# Sixteen mutation steps for a nanobody against a Pseudomonas immunity protein

A phenylalanine sits near the N-terminus of our target, an Immunity protein 35 domain-containing protein from Pseudomonas. Its ring belongs to a site where a helix bearing both oily and acidic side chains meets a stretch of strand. The binder is a nanobody (VHH). Nothing here is measured in a lab: structures and outcomes alike are a model's predictions.

Target (possibly one domain of the protein): MISFEESLDMVINHLSKSPMPLVITYSEGFPDGWLFCFNSKQYVETGDFSFQLVGNGPIFVDKDTGELHFFGTALPPKEYVEEYSLRKRDKK

Starting nanobody: EVQLVESGGGLVQPGGSLRLSCAASGRHFGPYTMGWFRQAPGKGRELVASIRAYTGNTYYPDSVEGRFTISRDNAKRMVYLQMNSLRAEDTAVYYCAATIDPGPLSEPRYWGQGTQVTVSS

Numbering runs sequentially along each chain, with no antibody scheme. That phenylalanine is target F4, and its helix continues through E5, L8, D9 and I12. The site also takes in strand residues V23 to S27 and helical V44 and E45.

Mutations are always in the nanobody. Each step is compared with the parent, meaning the best design so far.

## 1. What does R109M do in CDR3?

Result: By the model, binding is about as likely as before, and the parent stays. Methionine lies against target F4 as arginine did, suggesting that this contact needs a long side chain more than a charge. Nanobody E1 also picks up contacts with target S3 and E5, to no clear benefit.

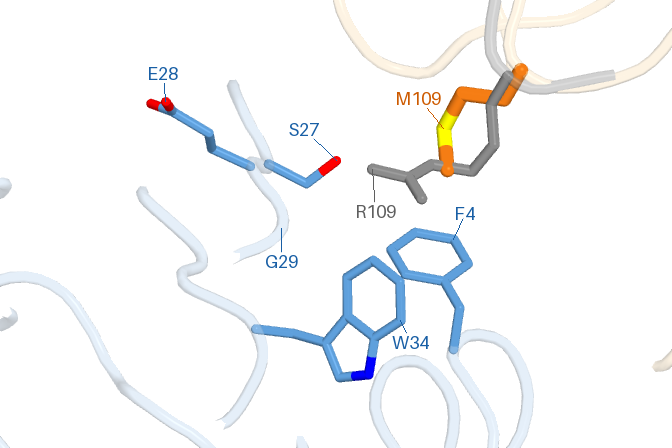
R109M near target F4 and W34, with the old side chain gray, the new one orange and target residues blue. These views use one predicted model apiece and draw its polar contacts as dashes; the text goes by what most predictions agree on, which may be fewer bonds.

## 2. What happens with P102S in CDR3?

Result: The model finds this variant much less likely to bind, so it is dropped. P102 only brushes target T25 and Y26, yet without it no reliable pose emerges. Such slight contacts don't explain the loss; proline may help shape this version of the loop.

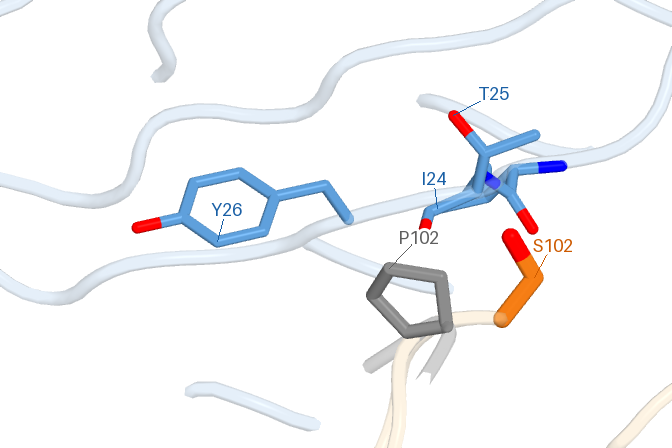
P102S laid onto the parent's pose, beside target I24, T25 and Y26.

## 3. How does Y32L+Y54F+I100T fare across the three CDRs?

Result: Binding becomes less likely, by the model, and the parent stands. In the parent, Y32 hydrogen-bonds to target E5 and rests on L8, Y54 covers target V23 and V44, and I100 nestles against target F4, L8, Y26 and S27. The variant, whose pose is uncertain, loses two hydroxyls and puts a polar group in an oily spot. Any of these could matter.

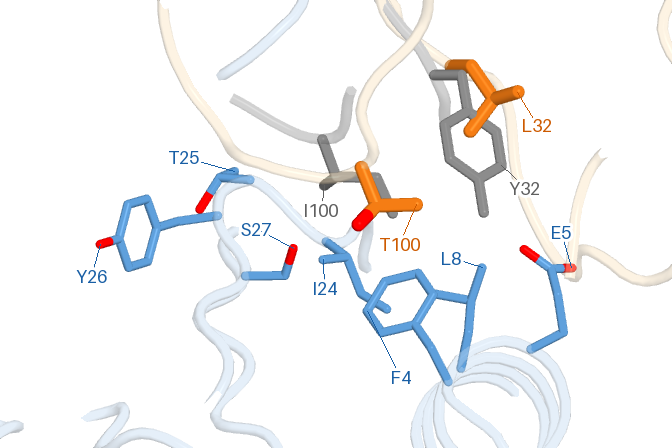
I100T and Y32L laid onto the parent's pose, near target F4, E5, L8 and Y26.

## 4. What does D101N+P102S+P104G do in CDR3?

Result: This design is more likely to bind, by the model, and becomes the parent. Where D101 and P102 only grazed the target's strand, N101 packs against target Y26 and S102 forms a backbone-to-backbone hydrogen bond with target T25. G104 makes no lasting contact, like the proline before it.

P102S did badly alone, so its effect evidently depends on its neighbors. Removing a charge and two rigid prolines may let the loop settle along the strand.

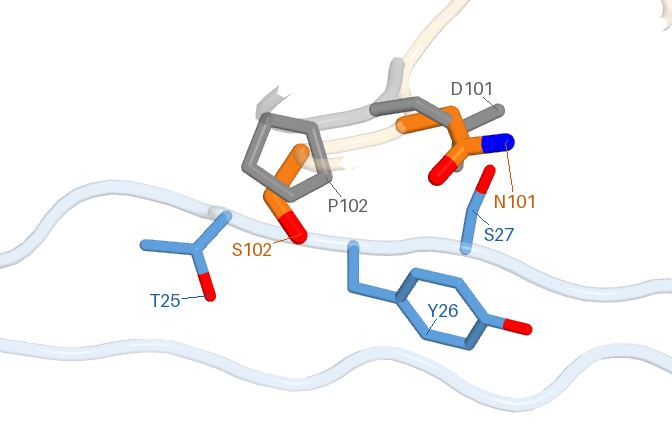
D101N and P102S beside target T25, Y26 and S27.

## 5. What about Y54H+N101D+R109N in CDR2 and CDR3?

Result: Predicted binding is far less likely, and the parent is kept. H54 still meets target V23 and V44, but D101 loosens the contact with target Y26, and the short N109 hardly reaches target F4. Nanobody V2 and Y110 also lose hold of target E5. Aspartate at 101 again accompanies a poor result with S102, though it is not isolated here.

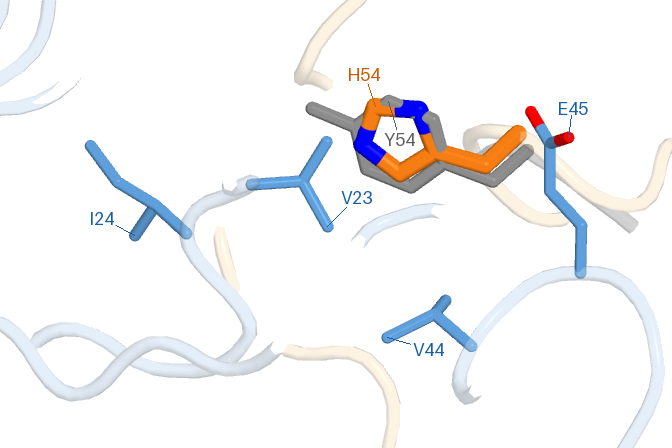
Y54H beside target V23, I24, V44 and E45.

## 6. What follows from H28K in CDR1?

Result: The model rates binding much less likely, and H28 stays. The histidine lies across target L8, D9 and I12 while hydrogen-bonding to D9. Lysine might seem a natural partner for that acid, but it yields no dependable pose. A flexible chain probably cannot replace a compact ring that both packs and bonds.

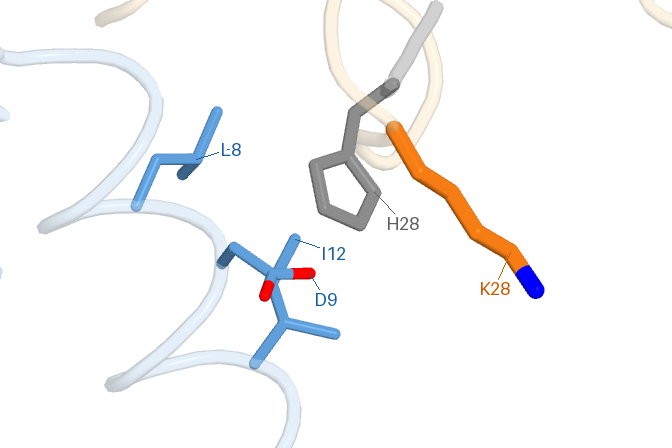
H28K laid onto the parent's pose, near target L8, D9 and I12.

## 7. How does P31L+N101L+S102T play out in CDR1 and CDR3?

Result: The variant is set aside as far less likely to bind, by the model. L31 reaches target L8, whereas proline skimmed target I12. L101 shifts from target Y26 to T25, and T102 rests on Y26 without the backbone bond to T25. Nanobody Y32 loses its bond to target E5, and V2 and H28 lose packing on target E5 and D9, respectively. The new packing apparently cannot repay these losses.

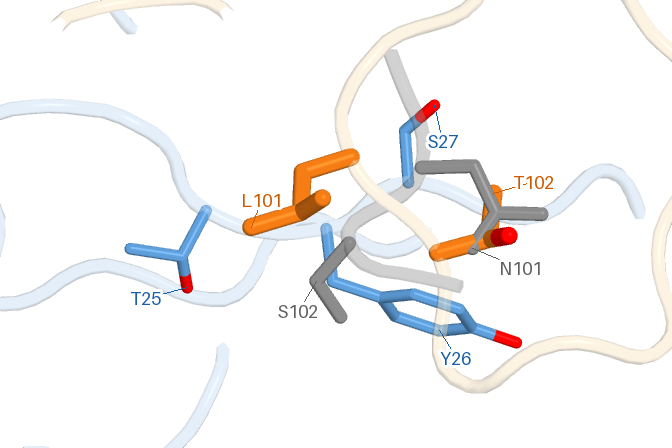
S102T and N101L beside target T25, Y26 and S27.

## 8. What comes of P31F+Y54G+T55P in CDR1 and CDR2?

Result: Modelled chances of binding fall sharply, so the parent remains. With no trustworthy pose, we can only reason from the old contacts. Glycine removes the ring covering target V23 and V44, proline constrains the backbone beside target E45, and phenylalanine adds bulk near target I12.

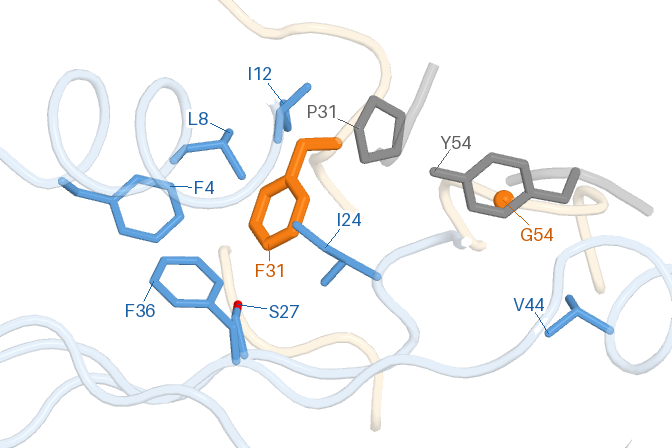
P31F and Y54G, with target residues including L8, I12, I24 and V44.

## 9. Where does Y32Q+Y54R+N101T lead across the three CDRs?

Result: To a design much less likely to bind, by the model, which is discarded. Its placement is unresolved. The aromatic rings against target L8 and V23 are both gone, as is the asparagine on target Y26. A charged arginine plausibly suits the target's valine patch poorly, but the blame cannot be divided.

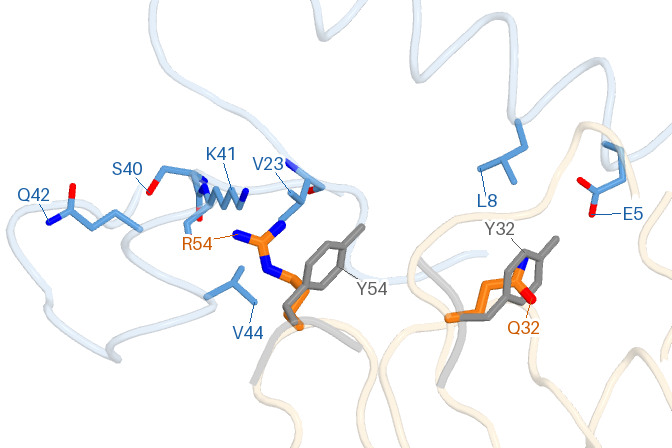
Y54R and Y32Q laid onto the parent's pose, near target E5, L8, V23 and V44.

## 10. And Y32R+Y54W+S102N, one in each CDR?

Result: Again the model judges binding far less likely, and the parent holds. In principle, R32 could pair with target E5, W54 could cover target V23 and V44, and N102 could keep the backbone bond to target T25. No convincing pose appears, however, perhaps because the larger side chains fit badly.

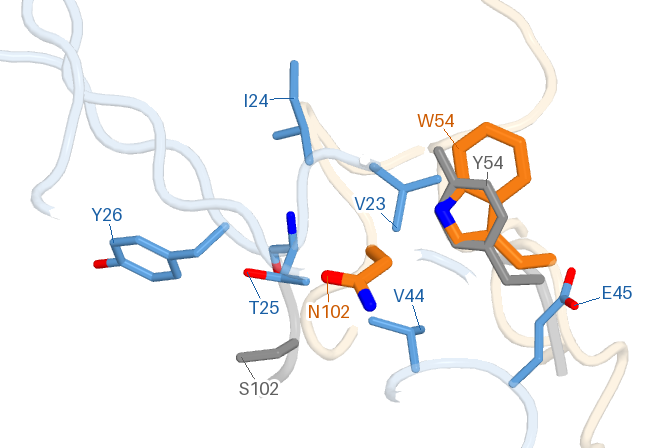
Y54W and S102N laid onto the parent's pose, near target V23, T25, Y26 and V44.

## 11. What does T55N do in CDR2?

Result: Binding is more likely, by the model, and N55 is carried forward. Asparagine packs against target E45 as threonine did, so the local contact doesn't explain the gain. Over in CDR3, S102 adds a hydrogen bond to the backbone of target T25, hinting that the nanobody seats a little differently.

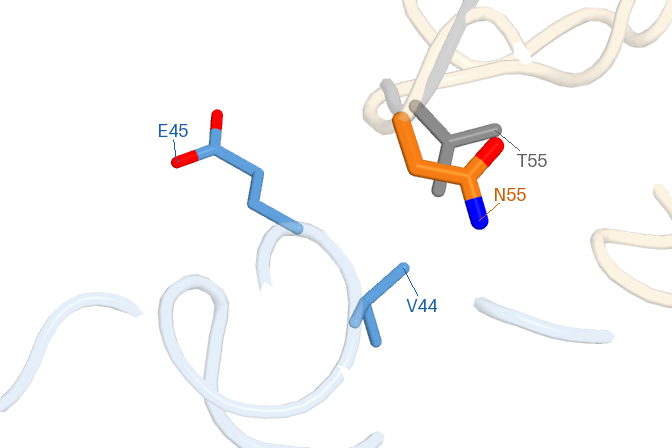
T55N beside target V44 and E45.

## 12. How does Y54L+N101W+S102N fare in CDR2 and CDR3?

Result: This one is much less likely to bind, by the model, and is not kept. No firm pose is found. Leucine remains oily but lacks tyrosine's broad face for target V23 and V44. Tryptophan and asparagine may crowd the spot where N101 meets target Y26 and S102 bonds to target T25.

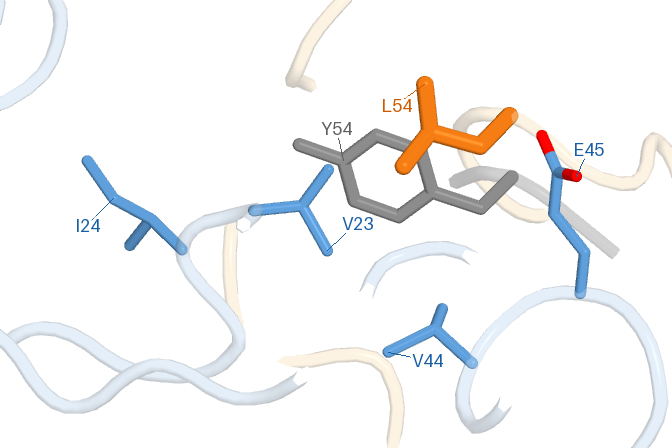
Y54L near target V23, I24, V44 and E45.

## 13. What happens with P31V+S102V+G103I in CDR1 and CDR3?

Result: The model favors this design as more likely to bind, making it the new parent. V102 gives up serine's extra hydrogen bond but keeps the backbone bond and packing with target T25. V31 only skims target L8 and I12, and I103 has no steady contact. Nanobody R27 and Y32 even lose packing on target D9 and L8, respectively.

The contacts don't account for the gain. Valine and isoleucine favor extended backbones, which might steady CDR3 against the strand, but no one mutation can take the credit.

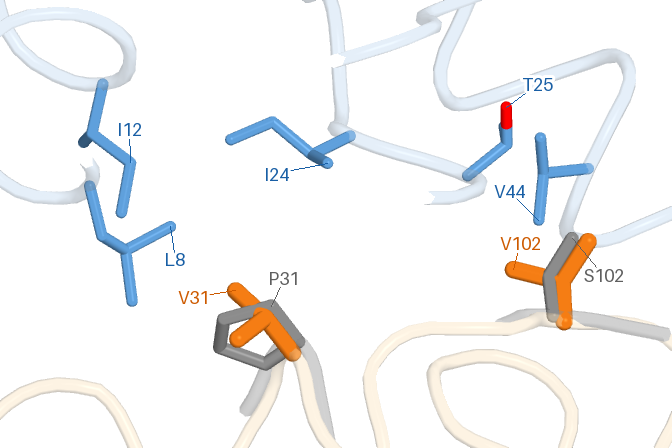
S102V and P31V near target L8, I12, T25 and V44.

## 14. What does Y54P+R109Y+Y110D do in CDR2 and CDR3?

Result: The predicted likelihood of binding drops steeply, and the parent is unchanged. By now Y54 packs on target V23, I24 and V44 and hydrogen-bonds to the I24 backbone, a reach proline lacks. R109 loses its long chain beside target F4, and an acid replaces Y110, a hydrogen-bond partner of target E5. Repulsion is plausible, though the pose is too uncertain to tell.

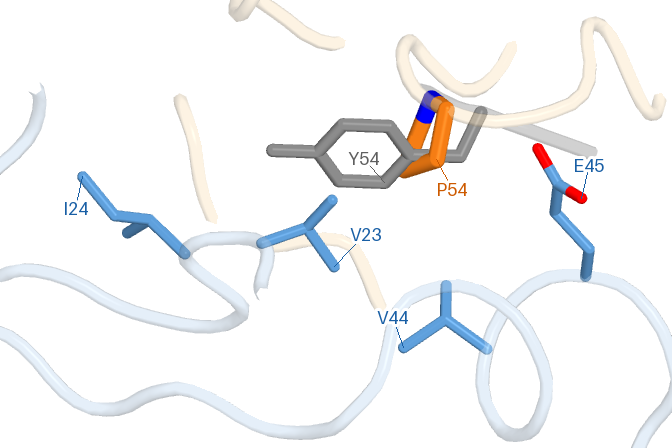
Y54P near target V23, I24, V44 and E45.

## 15. What about I100Y in CDR3?

Result: By the model, the variant is far less likely to bind, so I100 stays. Isoleucine fits among target F4, L8, Y26 and S27, bonding backbone to backbone with S27. Tyrosine leaves no credible pose. Together with the threonine in step 3, this suggests a spot suited to a medium-sized, nonpolar side chain.

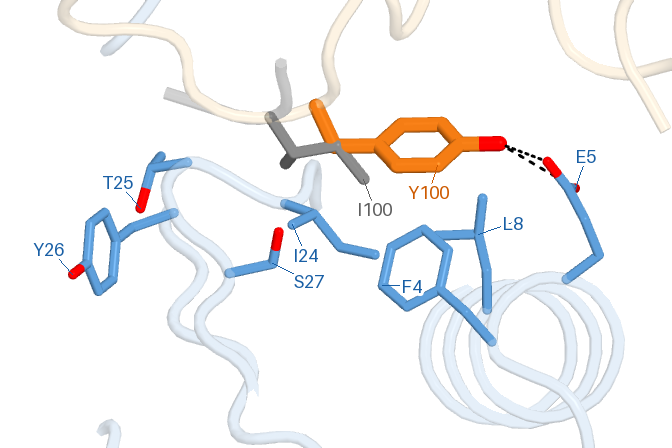
I100Y among target F4, L8, Y26 and S27.

## 16. How does R27F+N55Y+Y110F fare across the three CDRs?

Result: Binding is much less likely, by the model, and the parent is retained. The variant cannot be placed with confidence. Phenylalanine can supply neither R27's salt bridge to target D9 nor Y110's hydrogen bond to target E5, and Y55 adds bulk beside target E45. The target's acids probably want polar partners.

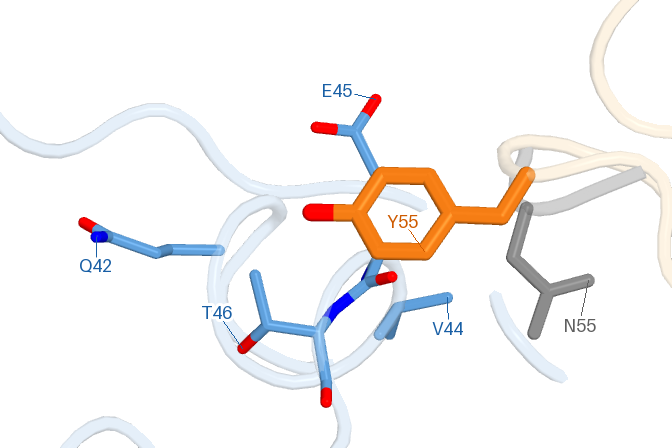
N55Y laid onto the parent's pose, near target V44 and E45.

## What the target wants

The best design comes from step 13 and carries P31V+T55N+D101N+P102V+G103I+P104G. It is predicted to be far more likely to bind than the start, with a confidently modelled interface.

Final nanobody: EVQLVESGGGLVQPGGSLRLSCAASGRHFGVYTMGWFRQAPGKGRELVASIRAYNGNTYYPDSVEGRFTISRDNAKRMVYLQMNSLRAEDTAVYYCAATINVIGLSEPRYWGQGTQVTVSS

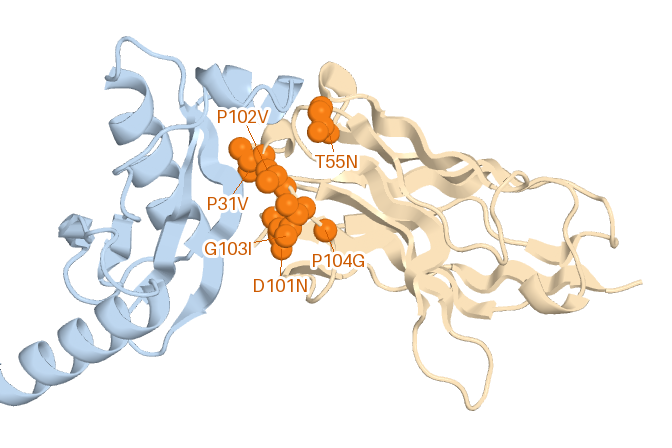
The final complex, with the target pale blue, the nanobody pale orange and side chains that differ from the start as orange spheres.

Along the target's first helix, the predictions favor a histidine at nanobody position 28, against L8, D9 and I12. They also favor polar partners for the acids: nanobody R27 for target D9, and Y32 and Y110 for target E5. Nanobody position 109 seems to need a long chain on target F4, either arginine or methionine.

Along the strand, they favor isoleucine at nanobody position 100, asparagine at 101 and serine or valine at 102, with backbone bonds to target S27 and T25. In CDR2, they favor Y54 over target V23, I24 and V44, and N55 beside target E45.

The clearest things to avoid, by the model, are lysine at 28, tyrosine at 100 and P102S without its accompanying loop changes. Every variant replacing nanobody Y32, Y54 or Y110 also does worse, but always with other mutations present, so those preferences are less certain.